Q: One exposed isoleucine on a target helix is ringed by nonpolar and aromatic side chains from a 63-residue minibinder. The target is a RiboL-PSP-HEPN domain-containing protein from Bacillota, possibly just one domain of it.

Target sequence: MSEQKRSKEYKHLEKRISQIEKNFKFNQSINGITNLQADRLRGLRLLCHAELEDYFESVALKLLTKAEKRWVEKKIANYNLSSLFIWHDKIDKNDTNDTKARMIIADYRKEIKSNHGIKEDNIKKLFGPLGYKTDDFDSTFISTLSSFGALRGETAHMSANKTQQPLDQNTELKRIKDLLKGIADFEDVLNSK

Starting binder: MPEVEFDVIDKLMSNPEFKKLKSEFYNDKRFGSPDSDGSEDAFGEYFDVLYDKGFELLAKLRK

Predicted complex (target, then binder):
Amino acid sequence: MSEQKRSKEYKHLEKRISQIEKNFKFNQSINGITNLQADRLRGLRLLCHAELEDYFESVALKLLTKAEKRWVEKKIANYNLSSLFIWHDKIDKNDTNDTKARMIIADYRKEIKSNHGIKEDNIKKLFGPLGYKTDDFDSTFISTLSSFGALRGETAHMSANKTQQPLDQNTELKRIKDLLKGIADFEDVLNSK
Amino acid sequence: MPEVEFDVIDKLMSNPEFKKLKSEFYNDKRFGSPDSDGSEDAFGEYFDVLYDKGFELLAKLRK
């Protein structure tokens, strides 16, 4: 029952995270980690971040596609499309509603495509136009997600000798596990509207 | 989470109160910035006020 409530996008995310963790796993010494092991942890962080980013963008696109299909087939605006009409700032007053909806959908699709990251601002920009306020989501989850995104930015732009945060495999694995748990709750929020 | 028919959206888009609401937010510099990924404050305030009032109007127009 509860497993059927998780989206295909979530199940895909779980599978990809598990595969990445298995590929980058190592036996961590009491005396710290080698440079190779540090590079493996940096790779784990970057690849999991990419999968998380793809997850959020894919879920946003799914919601948009469902809203578009509903409107095309029945001329009904669901919650997400109604929110997009409220959100969109550049609607020609003389356009037909079909043209307006097409423009709004196209403009929001561009927002998804231009998204780079998983920080709080990215989540707001992806899901706000669809009708999800920041306060709808658990603040601890959003904070953890933003922190992980900031660590990924540091990892991607700095050499190993300049990334001075202590690297610990168990800490990274726990952080990722907490994020997956938070995403399950995030989906419940999306489904509640 | 009510779905609305096509003509209700048309009524919303023509509604003077809604037009005023959107004009107020379109003209706020916080909402139109092309490089606004650092504008988290404007993002939150924007969605809290715009959506609450926008959906309230939509509900009224729905019969």
């Amino acid at each position: 029952m509860s497993e059927q409530k998780r989206s295909k996008e979530y199940k895909h995310l779980e599978k990809r995270i598990s595969q990445i963790e298995k590929n980058f796993k190592f036996n961590q010494s009491i005396n710290g980690i080698t440079n190779l092991q540090a590079d493996r942890l940096r790779g784990l962080r970057l690849l999991c971040h990419a999968e998380l980013e793809d997850y959020f963008e894919s879920v946003a696109l799914k919601l948009l596609t469902k809203a578009e299909k509903r409107w095309v087939e029945k001329k009904i605006a669901n919650y997400n499309l109604s929110s997009l009409f409220i959100w969109h700032d550049k609607i020609d007053k003389n356009d037909t509603n079909d043209t307006k909806a097409r423009m709004i959908i196209a403009d929001y699709r561009k927002e998804i495509k231009s998204n780079h990251g998983i920080k709080e601002d990215n989540i707001k920009k992806l899901f706000g136009p669809l009708g999800y306020k920041t306060d709808d989501f658990d603040s601890t989850f959003i904070s953890t997600l933003s922190s992980f995104g900031a660590l990924r930015g540091e990892t991607a732009h700095m050499s190993a000798n300049k990334t001075q945060q202590p690297l610990d495999q168990n800490t990274e694995l726990k952080r990722i596990k907490d994020l997956l748990k938070g995403i399950a709750d995030f989906e419940d929020v999306l489904n509640s509207k | 989470m009510p779905e609305v028919e096509f003509d209700v959206i048309d009524k919303l888009m023509s509604n003077p109160e809604f037009k005023k609401l959107k004009s107020e937010f379109y003209n706020d510099k916080r909402f139109g910035s092309p490089d606004s990924d650092g504008s988290e404050d404007a993002f939150g305030e924007y969605f809290d006020v715009l959506y609450d009032k926008g959906f309230e109007l939509l509900a009224k127009l729905r019969k």

How do they meet?

A: All structures and binding outcomes here come from prediction, not experiment. That isoleucine is the target's I86, touched by binder F18, L50, Y51 and F55. The binder's N-terminal stretch runs along target K75 to Y79. Every target residue we discuss is numbered 70 or higher.

Q: The first mutant is S14D, in binder helix 1, where serine has no lasting target contact. What happens?

A: Predicted binding is unchanged. Aspartate finds no partner either, and although the backbone hydrogen bond from binder F6 to target K75 drops out, the starting design remains the baseline.

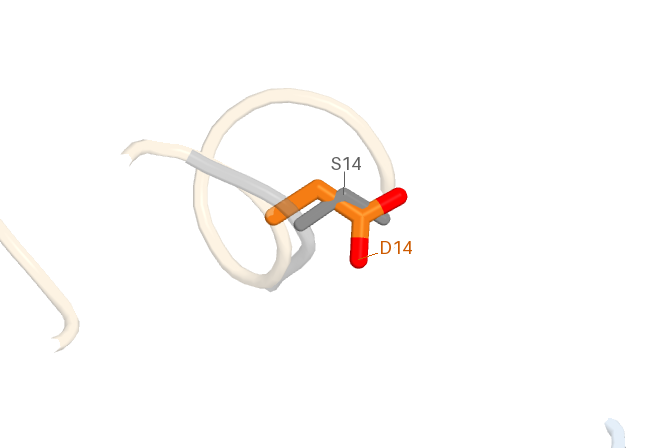
S14D, with the old side chain gray and the new one orange; target residues, blue in these close-ups, are too distant to appear. Throughout, dashed lines are the polar contacts of just the one model drawn; the discussion ignores those that don't recur across predictions.

Q: And D37E, at a loop position that also stays clear of the target?

A: It ranks about the same. The longer acid still reaches nothing, so the baseline stays.

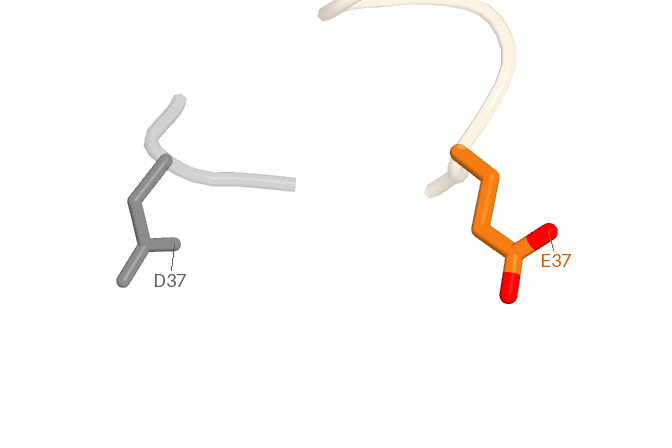
D37E, with no target residue near enough to draw.

Q: Next is F6D+F43L+L58R. F6 lies against target W71 and N97, F43 against K125, and L58 grazes S82.

A: This ranks far worse, and no reliable binding pose emerges. Replacing a large ring with a short acid beside W71 may contribute, but the substitutions cannot be judged separately.

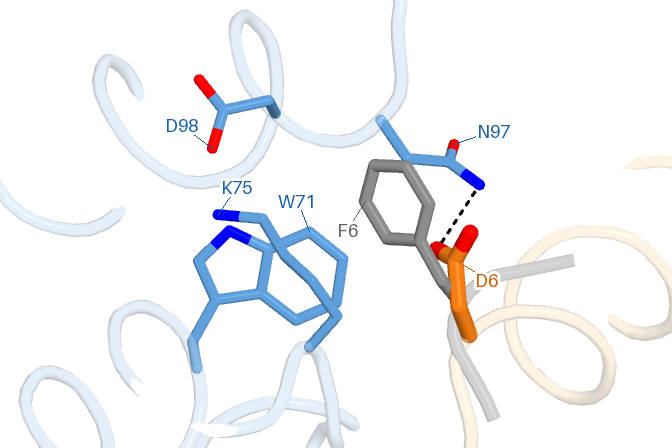
F6D with target W71, K75, N97 and D98.

Q: What about E40Q in helix 3, where glutamate only brushes target D121?

A: The modelled interaction holds steady. Glutamine brushes K125 instead, so this charge seems to matter little. The baseline stays.

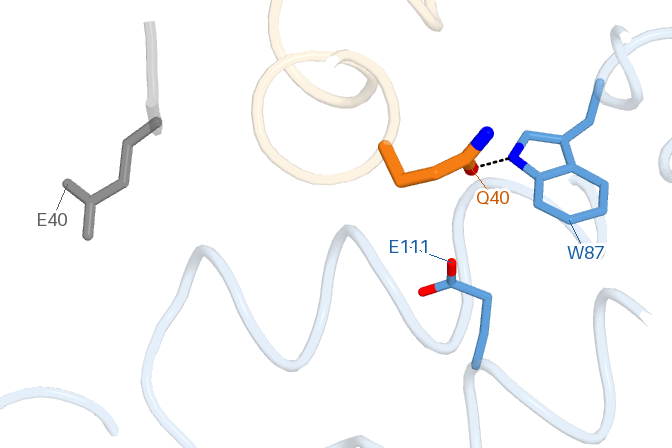
E40Q with target W87 and E111.

Q: F6M changes the helix 1 residue that rests on target W71 and N97 and bonds through its backbone to K75. How does it fare?

A: It is predicted to bind more tightly and becomes the baseline. Methionine keeps the backbone bond and nestles among W71, K75, A77 and F85. A flexible, unbranched chain probably fits this recess better than a rigid ring.

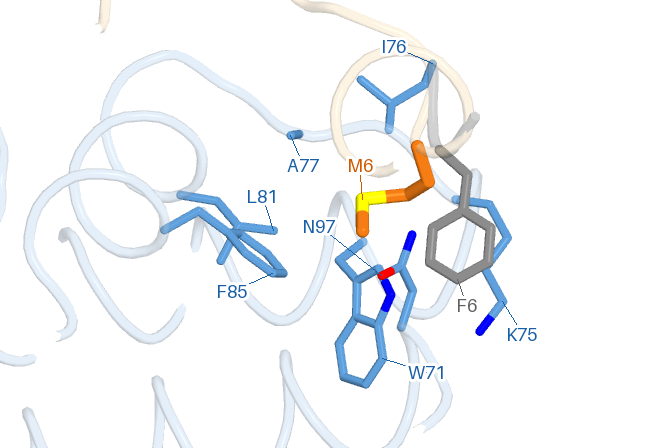
F6M among target W71, K75, A77, F85 and N97.

Q: Does P2L matter? That loop proline has no steady partner.

A: Predicted binding stays level. Leucine makes a backbone hydrogen bond with target Y79, plausibly because it has the amide hydrogen that proline lacks, but it is not carried forward.

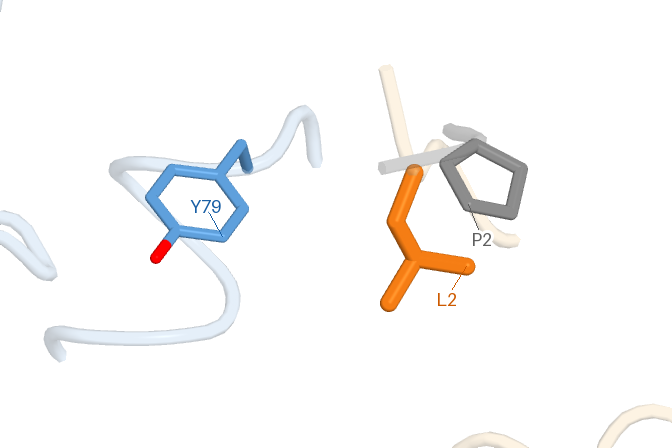
P2L beside target Y79.

Q: Now M1S+F43R+Y51R. M1 leans on target Y79, and F43 has no steady contact in this baseline. Y51 lies against I86, W87 and G128, hydrogen-bonding to the G128 backbone.

A: The mutant ranks better, and all three substitutions enter the baseline. S1 hydrogen-bonds to the backbone of target K193, R43 stays free, and R51 lies along G131 and K133. Binder F47 also gains contact with I86. Arginine may suit the exposed backbone of the target's loop, but no single substitution can take the credit.

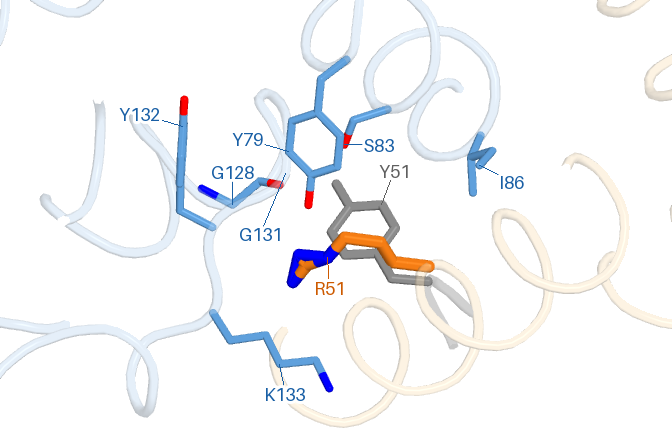
Y51R with target I86, G128, G131 and K133.

Q: What does M6E do? Methionine now contacts target W71, K75, A77, F85 and N97.

A: It ranks about the same, so methionine stays. Glutamate gives up A77 and F85, but keeps W71 and the K75 backbone bond and hydrogen-bonds to N97. That polar contact may offset the lost packing. The position evidently tolerates negative charge, so charge alone is an unlikely explanation for the F6D-containing mutant.

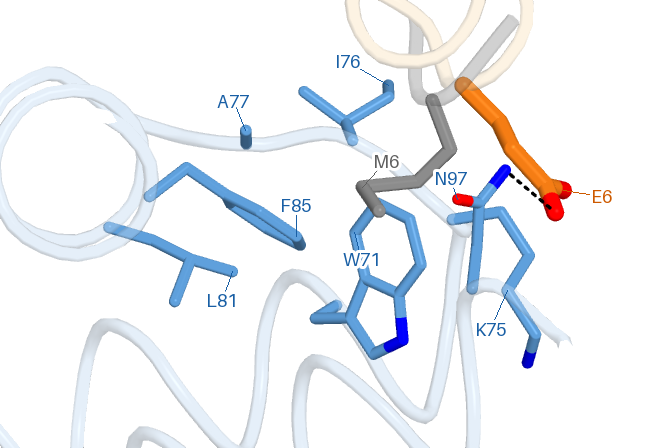
M6E among target W71, K75, F85 and N97.

Q: Consider E3P+K22F+R51M. E3 forms a salt bridge with target R70 and touches I76 and N78. K22 hydrogen-bonds to the backbone of F85, I86 and H88, and R51 lies along G131 and K133.

A: Predicted binding is sharply reduced, with no dependable pose. The new side chains can supply neither the salt bridge nor the lysine's hydrogen bonds, though this mutant cannot show which loss matters more.

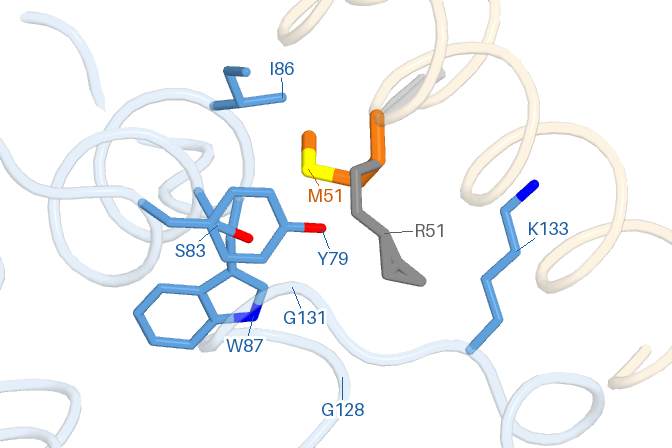
R51M with target I86, G128, G131 and K133.

Q: And K22L alone, changing the helix 2 lysine that bonds to that target backbone?

A: It is predicted to destabilize the complex greatly. Leucine makes no lasting contact, and packing by binder M6 and F47 also thins. Backbone carbonyls are left exposed where the target helix ends, and lysine's positive tip probably caps them, which a hydrocarbon cannot do.

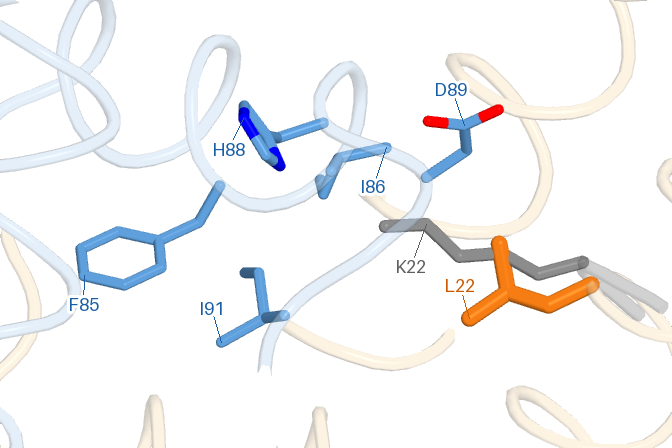
K22L near target F85, I86, H88 and D89.

Q: How about E5D+F18L+L50Y? E5 skims target K75 and I76, while F18 and L50 both press on I86.

A: The modelled interaction gets much weaker. D5 skims only K75, L18 no longer reaches I86, and Y50 touches I86 and W87. Binder K22 also loses its bond to the F85 backbone. Shrinking one neighbor of I86 while enlarging another may spoil the fit, though neither is isolated.

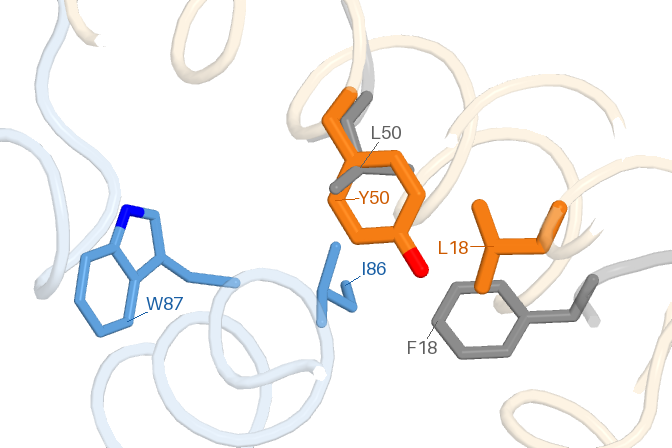
L50Y and F18L with target I86 and W87.

Q: F55Y adds a hydroxyl to the helix 3 ring that sits on target Y79, S82, S83 and I86. What follows?

A: Predicted binding is reduced. Tyrosine hydrogen-bonds to the backbone of Y79 and S83 but leaves S82 and I86, and binder M6 loses its hold on K75 and A77. Accommodating the hydroxyl probably shifts the ring at a cost the new bonds do not repay.

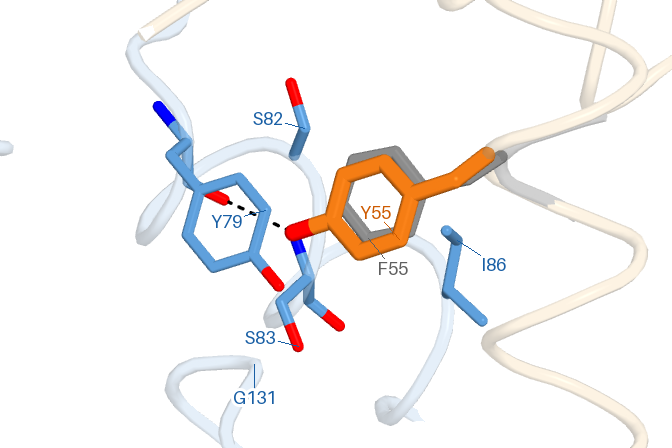
F55Y with target Y79, S82, S83 and I86.

Q: Next comes E5D+D48Y+R51W. E5 lightly touches target K75 and I76, D48 meets K133, and R51 meets G131 and K133.

A: There is no clear change in rank, and the baseline stays. D5 keeps the light contacts, and Y48 keeps K133 and hydrogen-bonds to T134. W51 bonds to S83 and spreads over I86, W87, G128, G131 and K133. However, binder F47 loses I86, G128 and P129, so the tryptophan may simply take over its packing.

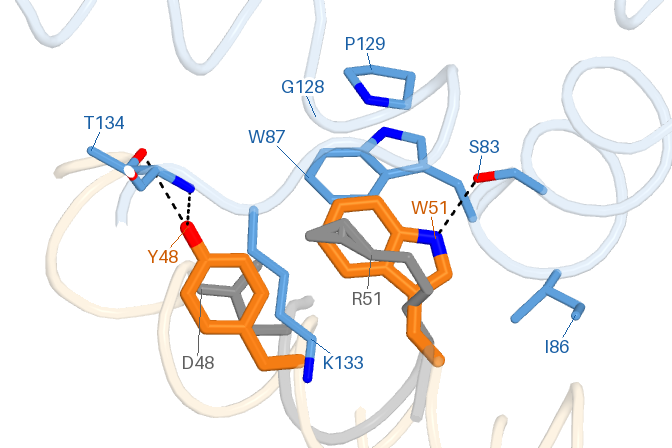
R51W and D48Y with target S83, I86, W87, K133 and T134.

Q: What about A59Y, late in helix 3, where alanine makes no steady contact?

A: It is predicted to stabilize the complex and joins the baseline. Tyrosine only grazes target Y79, while binder P2 now settles against that ring and a few contacts elsewhere disappear, including the S1 bond to K193. Better enclosure of Y79 is possible, but the contacts do not clearly explain the gain.

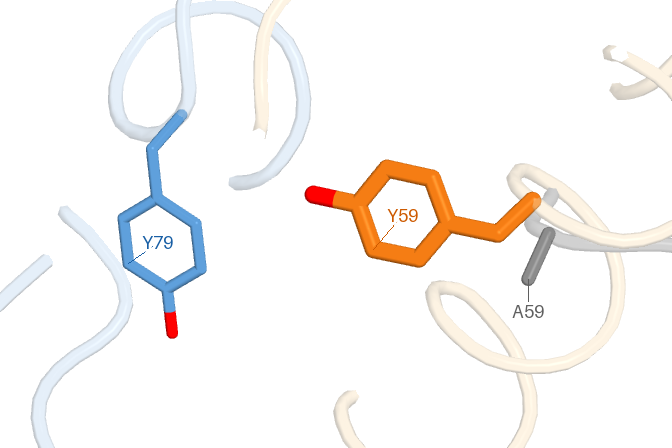
A59Y near target Y79.

Q: Y26F removes a hydroxyl in helix 2. The tyrosine bonds to the backbone of target W87 and rests on D89.

A: Predicted binding is unchanged. Phenylalanine keeps the D89 contact, suggesting that the hydrogen bond adds little. The baseline retains tyrosine.

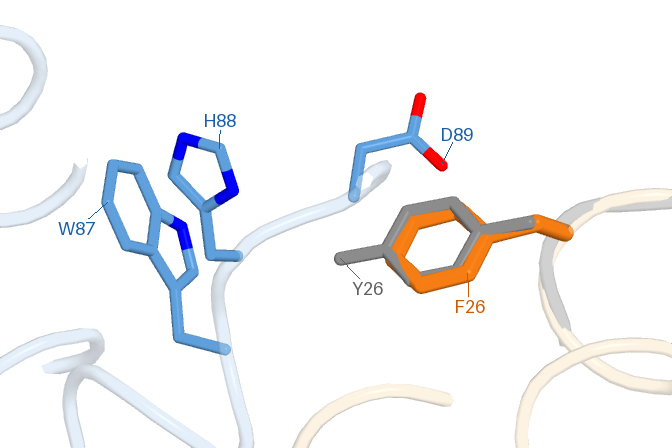
Y26F with target W87, H88 and D89.

Q: And E3L, at the loop glutamate that pairs with target R70 and touches I76 and N78?

A: It is predicted to bind more weakly. Leucine touches the same residues but cannot form the salt bridge, which is the likely cost. Binder P2 also slips off Y79, and M6 off A77.

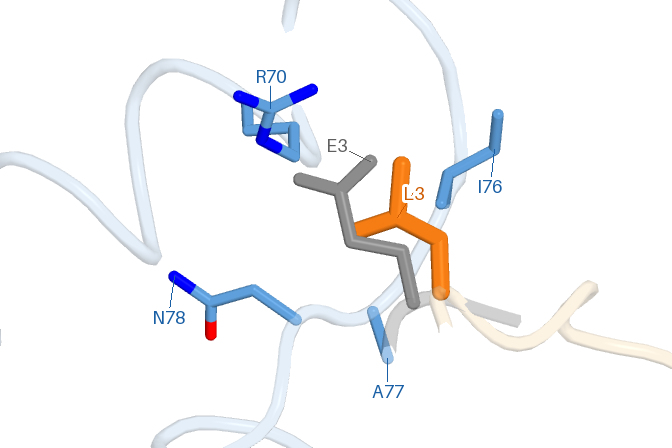
E3L with target R70, I76 and N78.

Q: Which design is best overall?

A: The one carrying M1S+F6M+F43R+Y51R+A59Y. It ranks far better than the start, and its interface is predicted with confidence.

Final binder: SPEVEMDVIDKLMSNPEFKKLKSEFYNDKRFGSPDSDGSEDARGEYFDVLRDKGFELLYKLRK

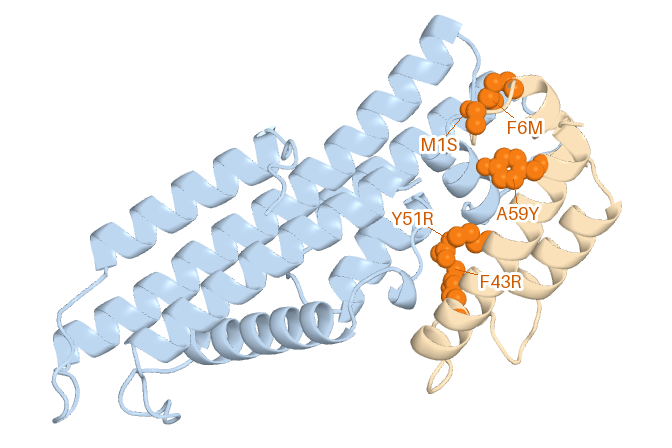
The final complex, target pale blue and binder pale orange, with side chains that differ from the start as orange spheres.

Q: What does this target want from a binder?

A: The predictions favor a nonpolar cradle around target I86, formed by binder F18, L50 and F55, with F47 on nearby W87, G128 and P129. They also favor two charged anchors: K22 against the backbone of target F85, I86 and H88, and E3 against R70.

At binder position 6, a long, flexible side chain suits the recess by target W71, with methionine preferred to phenylalanine and glutamate roughly matching methionine. Tyrosine is favored over alanine at 59. Arginine fits at 51, although the evidence comes only from combined substitutions. Positions 2, 14, 26, 37 and 40 tolerate the changes tried.

The predictions argue against making either charged anchor hydrophobic, adding a hydroxyl at 55, and probably resizing the side chains around I86. Extra hydrogen bonds offer no expected benefit when they displace good packing.